# Mutating a minibinder against an HD domain-containing protein

The target was an HD domain-containing protein from Xylariaceae.

Target sequence: MKFSSISSVLALAASVAAVPQKRCAGNSTVPYTVISGVKVIDTPLVRKARELMEANFEPFLIRHVYRTWLFGAAAINNNATLSAKIDVEAHAVACLLHDVGWDTRDNSPFVSNDKRFEVDAAIYTANFLRENGIKGEWSPHRIQNVWHGIALHGTSNIGLFSEEINVAFIVESINMDYPGPHPRFPVEDYDHIIADYSFDGLGEGTNRAFTHIAATKPAATYDTFLEPWGVAFVEGYNPVGHRLFDRGNPNVTSPPPTKRNVHGTY

Starting binder sequence: MGIFEIFESIQILNNQLGDHPDYRDDVKELLKEVLEYMDSSDGGESPEEFYEKMQKKFIRIIRRYERRRRRRR

Predicted starting complex, target first:
Amino acid sequence: MKFSSISSVLALAASVAAVPQKRCAGNSTVPYTVISGVKVIDTPLVRKARELMEANFEPFLIRHVYRTWLFGAAAINNNATLSAKIDVEAHAVACLLHDVGWDTRDNSPFVSNDKRFEVDAAIYTANFLRENGIKGEWSPHRIQNVWHGIALHGTSNIGLFSEEINVAFIVESINMDYPGPHPRFPVEDYDHIIADYSFDGLGEGTNRAFTHIAATKPAATYDTFLEPWGVAFVEGYNPVGHRLFDRGNPNVTSPPPTKRNVHGTY
Amino acid sequence: MGIFEIFESIQILNNQLGDHPDYRDDVKELLKEVLEYMDSSDGGESPEEFYEKMQKKFIRIIRRYERRRRRRR
């Protein structure tokens, strides 16, 4: 007879009242607001991250990053261990800014010519914290938690296994962005969140962003989960010779030619 | 179980299908399924149901590829 999962769930429900703790030296209490029925941190730094994201993202991407934050926050609120351990300000900034590397605009302030989009966002967000965080509150270690959470969010089979919970839970929160029931919080919270931040346009927008990345910096996409977008939709994209596997198979040539594909459509 | 694990599975399959005559169409179809799931506002599939569906599609594509390899021999 298996019983430990039931005991864990009951203990979790009984301990919902835990209060999130400050993560930095000497400053005031952590203020909160409510978004879509979810209690979330509301500091000047988090408001600045929200403003930056809202000024620079397309509507579908705004809804996406809000859902990752709100799903993660709902999970934190529903779990005493998470409430006690998670750096909620770092988590909020990480969720809100994790996709600045999706920017398709010419001369983007976020996008490099040579790095994975996750790394672009990690670099930008670490600098955002250095520039906008209260002096003395953002140690190198605290900033690196955000950097790694963002950098690893697309490599969840690494990021979810970080011994640093403030890395792993950023990754988990971003990976929560899918339709349907979530085990970490009540369906009522899910329904309130998607009523305000629907999935509409996420697939179409993601397709355009990933196709653009594969088209504009293909070298940052070989051996990554973006490679299929290059293969499927980018004329002239050829990963053969650029992948780790190709080092062991020197006779492998270009894949068969494909028809020209429309950018960003599926 | 996340969406990125599905993307990585498609990437692995894409690497395995390099000489398959239909692999670009198979990649497009898999991406379309994932993107339509991501867009879904109707809540018709659980994550577990979607994952099982995608696994079955991966298996069917692999089996079709293996049959075509045998016929070419």
């Amino acid at each position: 007879m298996k019983f430990s999962s039931i005991s864990s769930v009951l203990a979790l429900a009984a301990s919902v009242a835990a209060v999130p703790q400050k993560r930095c030296a000497g400053n005031s209490t952590v203020p909160y607001t409510v978004i879509s029925g979810v209690k979330v941190i509301d500091t000047p730094l988090v408001r600045k991250a929200r403003e930056l994201m809202e000024a620079n993202f397309e509507p579908f991407l705004i809804r996406h990053v809000y859902r990752t934050w709100l799903f993660g926050a709902a999970a934190i609120n529903n779990n005493a261990t998470l409430s006690a351990k998670i750096d909620v300000e770092a988590h909020a900034v990480a969720c809100l800014l994790h996709d600045v590397g999706w920017d398709t605009r010419d001369n983007s302030p976020f996008v490099s010519n040579d790095k994975r989009f996750e790394v672009d966002a990690a670099i930008y967000t670490a600098n955002f914290l250095r520039e906008n965080g209260i002096k003395g509150e953002w140690s190198p270690h605290r900033i690196q938690n955000v950097w790694h959470g963002i950098a690893l969010h697309g490599t969840s089979n690494i990021g979810l296994f970080s011994e640093e919970i403030n890395v792993a839970f950023i990754v988990e929160s971003i990976n929560m962005d899918y339709p349907g029931p979530h085990p970490r919080f009540p369906v009522e919270d899910y329904d309130h969140i998607i009523a305000d931040y629907s999935f509409d346009g996420l697939g179409e927008g993601t397709n355009r962003a990933f196709t653009h990345i594969a088209a504009t910096k293909p070298a940052a996409t070989y051996d990554t989960f973006l490679e299929p977008w290059g293969v499927a939709f980018v004329e002239g994209y050829n990963p053969v010779g650029h992948r780790l596997f190709d080092r062991g198979n020197p006779n492998v040539t270009s894949p068969p030619p494909t028809k020209r594909n429309v950018h960003g459509t599926y | 179980m996340g969406i990125f694990e599905i993307f990585e599975s498609i990437q692995i399959l894409n690497n395995q299908l390099g000489d398959h005559p239909d692999y670009r169409d198979d990649v497009k179809e898999l991406l379309k399924e994932v993107l339509e799931y991501m867009d879904s506002s109707d809540g018709g599939e659980s994550p577990e149901e979607f994952y099982e569906k995608m696994q079955k599609k991966f298996i069917r594509i692999i089996r079709r590829y293996e049959r075509r390899r045998r016929r070419r021999r």

None of these binders was made or tested; their structures and binding effects are all predictions.

Round 1. The mutation P47K replaced a proline in the binder's third helix that rested against target Y178. It was a predicted gain for binding and was carried forward. The lysine lay along target Y178, P179 and G180 and hydrogen-bonded to the backbone of G180 and P181, while binder M1 and I3 also engaged Y178. Its reach and its amino group, both lacking in proline, probably suited this loop's carbonyls.

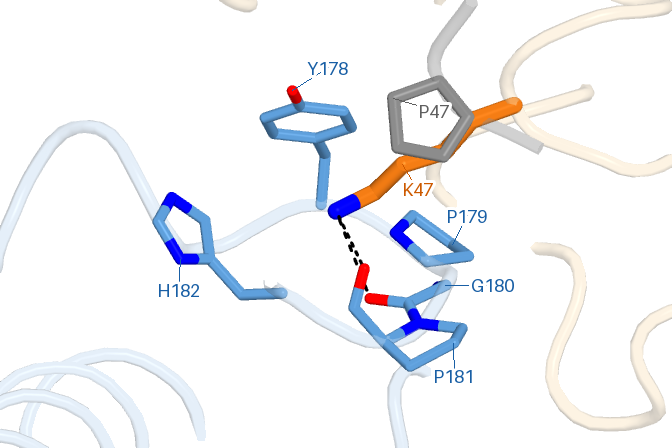
P47K beside target Y178 to H182, with the old side chain gray, the new one orange and target residues blue. In every panel, a dashed line is a polar contact in that particular model; the text follows the consensus of the predictions, so the two can differ.

Round 2. L35F changed a second-helix leucine touching target G203, T206 and N207, and S41A changed a loop serine hydrogen-bonded to target D200. With both, predicted binding held about steady, and neither was kept. The phenylalanine reached target W229 in place of T206, and the alanine met target P179 and F199. New nonpolar contacts may have offset the lost hydrogen bond.

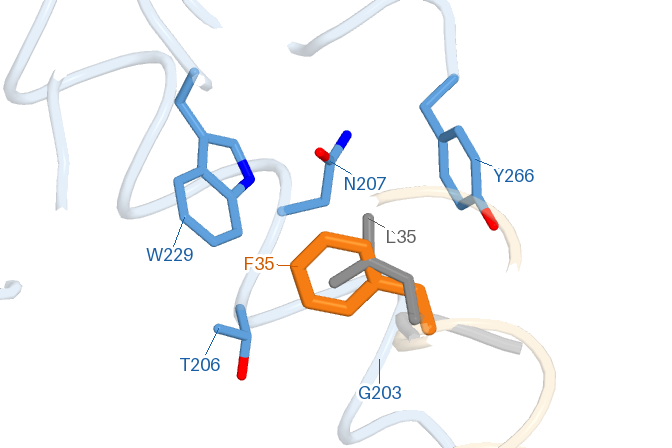
L35F with target G203, T206, N207 and W229.

Round 3. D19E altered a binder loop residue lying against target S254, and K47D replaced the lysine bonded to target G180 and P181. This binder was predicted to bind far less readily than the best design so far. E19 shifted to target P255, and D47 touched only target Y178. Losing the lysine's backbone bonds probably hurt, although the two mutations were not separated.

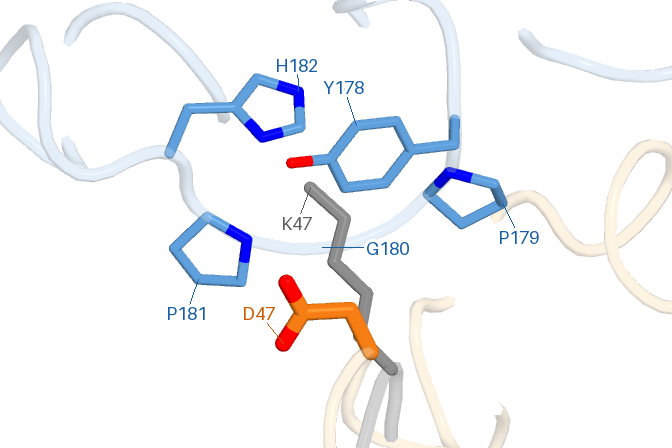
K47D beside target Y178 to H182.

Round 4. R24W and D39V both fell in the second helix, where R24 grazed target V231 and D39 hydrogen-bonded to the target backbone from G201 to E204. Once the binder took on this pair, its predicted engagement was severely impaired, and it could not be placed reliably. Valine cannot accept side-chain hydrogen bonds, a plausible cause, but the tryptophan may have contributed.

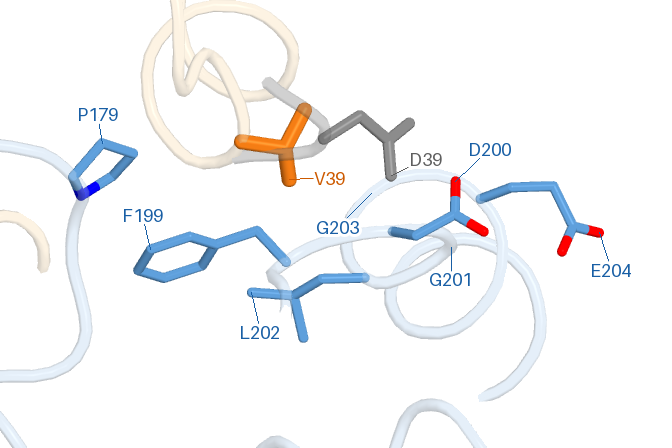
D39V near target F199 to E204.

Round 5. F7V shortened a first-helix residue nestled against target F210, F225 and W229, while E36V changed a second-helix residue with no lasting target contact. For this pair, binding was expected to fall. V7 still met F225 and W229 but missed F210, and binder Q11 lost its hydrogen bond to target E227. Valine may have been too short for this aromatic patch, though an effect of E36V could not be excluded.

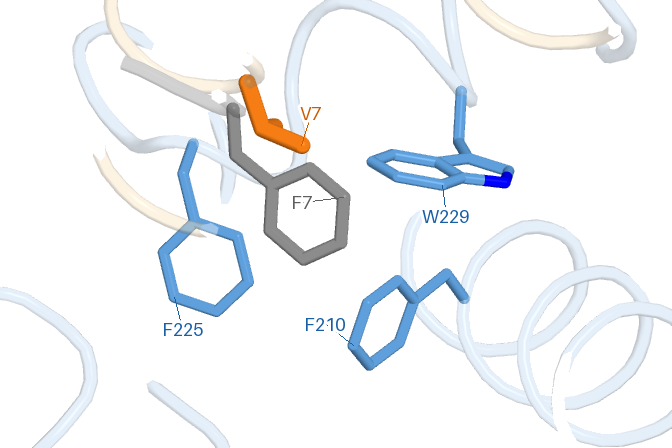
F7V among target F210, F225 and W229.

Round 6. The binder was altered by F7M alone, at the same phenylalanine facing target F210, F225 and W229. Its predicted grip stayed much as it was, and F7 was retained. Methionine also missed F210, so that contact appeared dispensable. A long, flexible, nonpolar side chain could apparently cover the other two rings adequately.

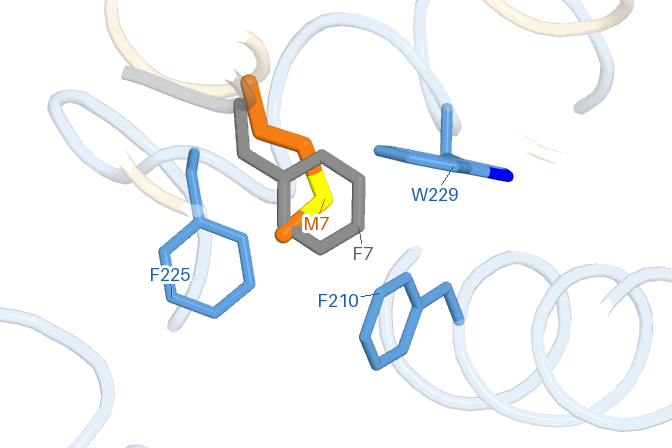
F7M among target F210, F225 and W229.

Round 7. E36I, at a position without a steady partner, was paired with M38F, at a second-helix methionine lying on target L202 and T206. The pair was a predicted loss for binding. F38 kept L202 but exchanged T206 for target Y178 and P179, while binder M1 and I3 lost hold of Y178. The ring may have disturbed that corner, although removing the binder's glutamate could also have mattered.

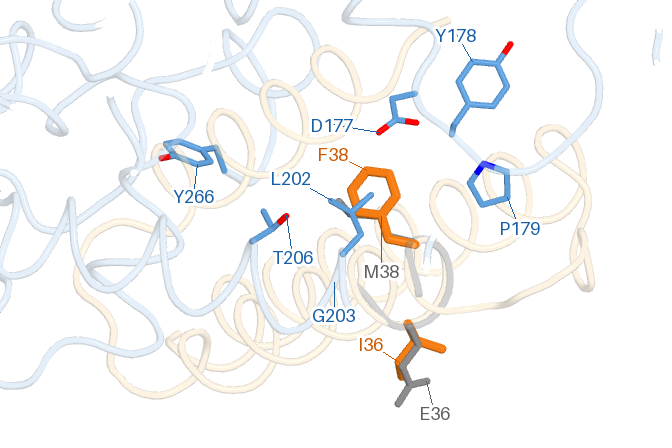
M38F and E36I, with target Y178, P179, L202 and T206.

Round 8. L31D replaced a second-helix leucine seated against target P228, W229 and F233. With this mutation, predicted binding weakened sharply, and no dependable arrangement of the complex emerged. The likely reason was the cost of burying a charge against a proline and two aromatic rings.

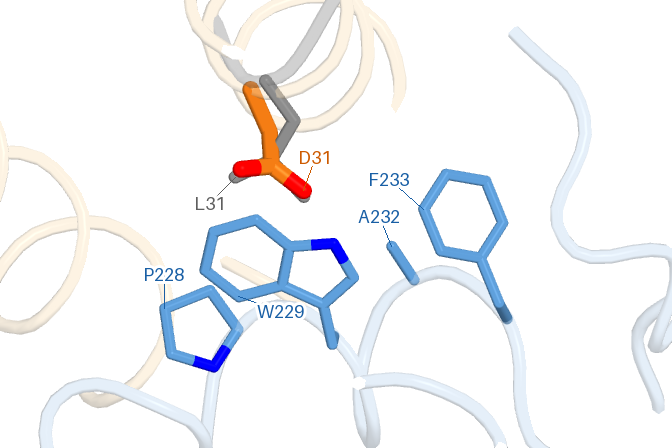
L31D laid onto the earlier design's pose, with target P228, W229 and F233.

Round 9. E8R reversed the charge of a first-helix residue that skimmed target G154 to N157 and F225. The binder was predicted to bind about as before, and the mutation was not kept. Arginine only brushed N157 and F225, suggesting that charge mattered little at this edge of the interface.

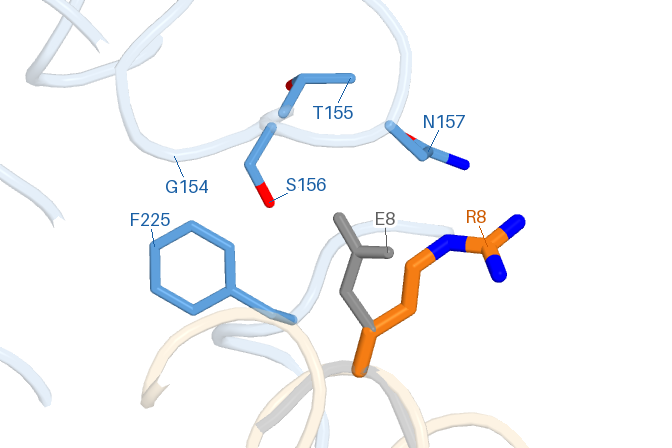
E8R near target G154 to N157 and F225.

Round 10. M38Y changed only the binder methionine that touched target L202 and T206. When the binder took it on, predicted engagement was greatly impaired. Tyrosine kept just L202, and binder M1 and I3 again lost target Y178. Together with round 7, this suggested that the site accommodated a flexible chain better than a rigid ring.

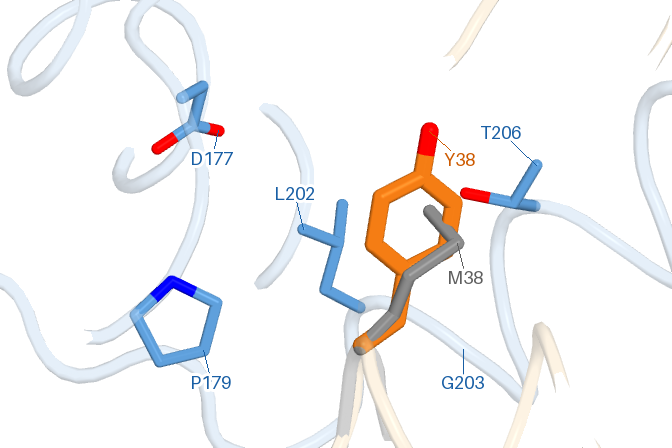
M38Y with target D177, P179, L202 and T206.

Round 11. L35Q put an amide in place of the binder leucine on target G203, T206 and N207. Binding was expected to rise, and Q35 joined K47 in the best design so far. Glutamine lay against target G203, E204 and N207 and hydrogen-bonded to N207. Since leucine and phenylalanine had also been accommodated, the advantage probably came from a closer match to this partly polar surface.

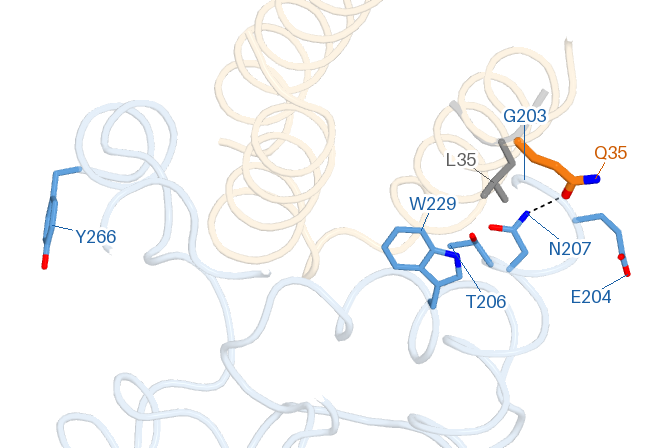
L35Q with target G203, E204, T206 and N207.

Round 12. The binder was altered by G2T, at a glycine near its amino terminus that lightly touched target N175 and Y178. Its predicted grip was greatly loosened, leaving its placement uncertain. Such faint contacts did not explain the result; a branched side chain may have lacked room or restricted the backbone.

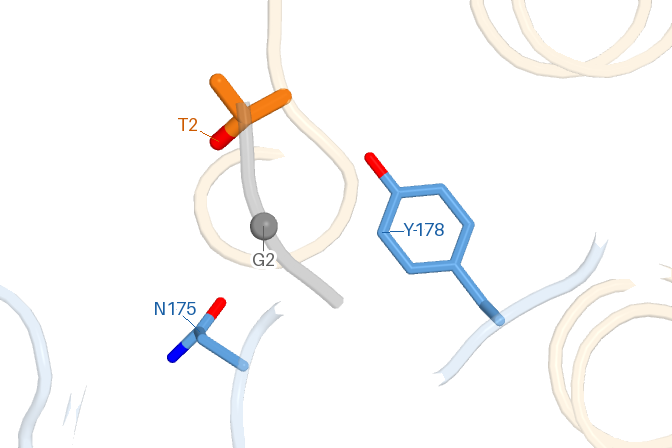
G2T laid onto the earlier design's pose, with target N175 and Y178.

Round 13. F4N replaced a first-helix phenylalanine tucked against target H153, G154, N175 and F225. It was a large predicted loss for binding, and no reliable complex was obtained. A small polar amide presumably could not fill the space that the ring had occupied.

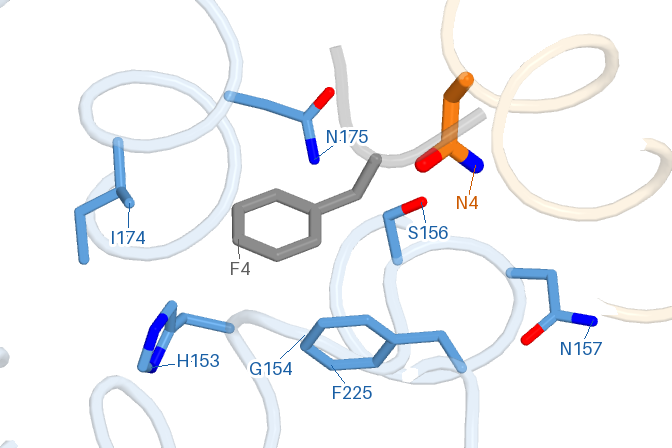
F4N laid onto the earlier design's pose, with target H153, G154, N175 and F225.

Round 14. D39L exchanged the binder aspartate bonded to the backbone of target G201 to E204 for a nonpolar residue of similar shape. With this single mutation, predicted binding weakened greatly, and the binder had no well-defined position. The carboxylate had probably capped the start of a target helix, accepting hydrogen bonds from its exposed NH groups as leucine could not.

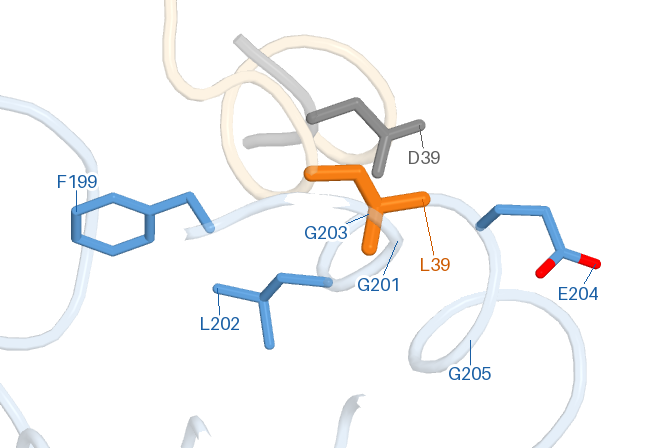
D39L laid onto the earlier design's pose, with target G201 to G205.

Round 15. I12T and N15Q both lay in the first helix, where I12 had no steady target partner and N15 grazed target E227 and R243. The binder was predicted to bind far less readily, with no trustworthy placement. The earlier contacts offered no explanation, though threonine might have destabilized the binder's own helix.

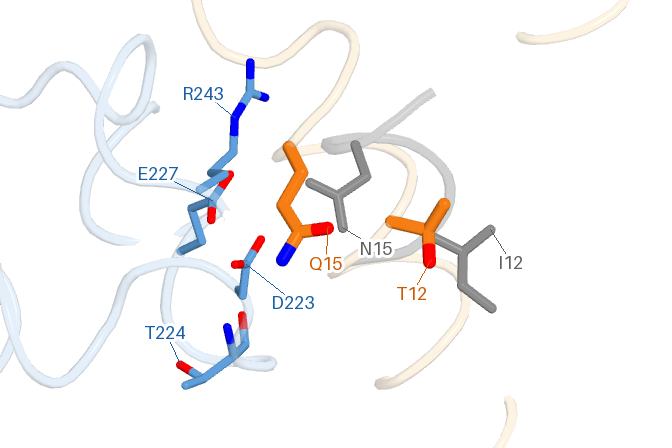
N15Q and I12T laid onto the earlier design's pose, with target D223, E227 and R243.

Round 16. M1P changed the binder's first residue, whose backbone hydrogen-bonded to target Y178, and D39L again removed the aspartate facing target G201 to E204. With both in place, predicted engagement was severely impaired, and the complex was poorly defined. D39L alone had already done as much, so little could be learned about the proline.

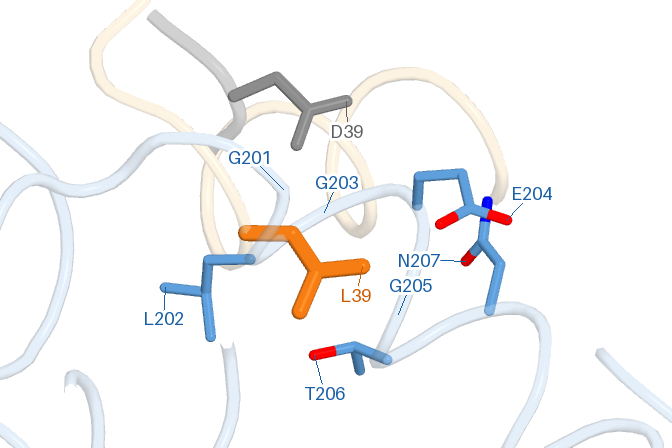
D39L laid onto the earlier design's pose, with target G201 to N207.

Round 17. F7W enlarged the binder ring that sat against target F210, F225 and W229. For this mutation, binding was expected to fall steeply, and no convincing placement emerged. Because methionine had been tolerated here, the likely problem was the bulk and rigidity of tryptophan.

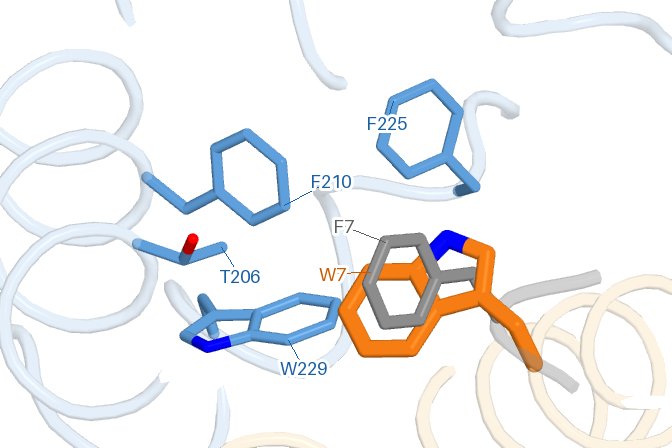
F7W laid onto the earlier design's pose, with target F210, F225 and W229.

Round 18. The binder was altered by N15Q and R24V. N15 grazed target E227 and R243, while R24 by now hydrogen-bonded to the backbone of target V231 and A232. The predicted grip was tightened, and both mutations were kept. Q15 hydrogen-bonded to target D223 and rested on R243, whereas V24 only brushed V231 and A232. Glutamine's extra reach may have helped, but neither mutation was tried alone. The result also pointed to I12T as the likelier problem in round 15.

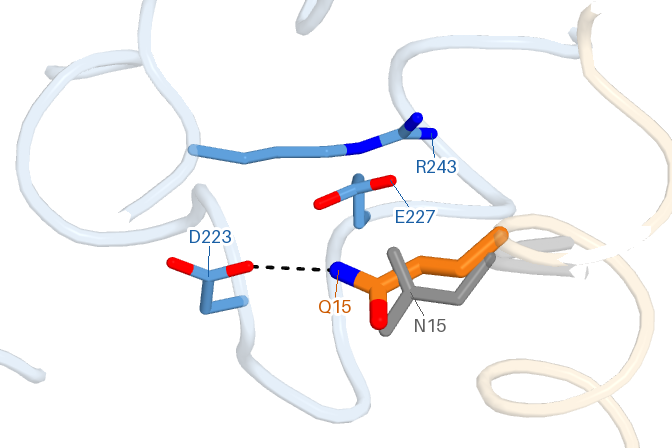
N15Q with target D223, E227 and R243.

The best design overall carried N15Q, R24V, L35Q and P47K. It was predicted to bind far better than the starting design, and its interface was modelled with confidence.

Final binder sequence: MGIFEIFESIQILNQQLGDHPDYVDDVKELLKEVQEYMDSSDGGESKEEFYEKMQKKFIRIIRRYERRRRRRR

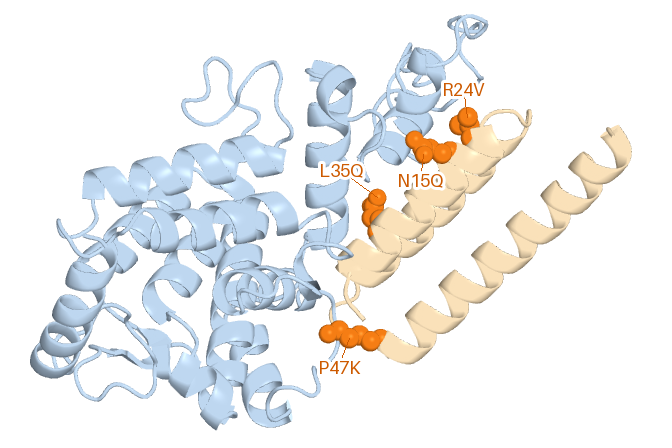
The final complex, with the target pale blue, the binder pale orange and the side chains that differ from the start as orange spheres.

The predictions favored a closely fitted nonpolar core: binder F4 against target H153 and F225, F7 against target F210, F225 and W229, and L31 against target P228, W229 and F233. Position 7 accepted phenylalanine or methionine, and position 38 did best with methionine on target L202 and T206.

Around that core, they favored polar side chains that reached the target backbone, with binder D39 at the helix beginning at target L202 and binder K47 along the target loop around G180. Glutamine suited position 35, although its hydrogen bond to target N207 was absent from the final model. Binder Q15, facing target D223, was favored in combination with V24.

The predictions argued against asparagine at binder position 4, aspartate at 31, tryptophan at 7, tyrosine and perhaps other rings at 38, a nonpolar residue at 39, and threonine in place of G2. Valine at 7, threonine at 12 and aspartate at 47 were also suspect, though each was seen only alongside another mutation.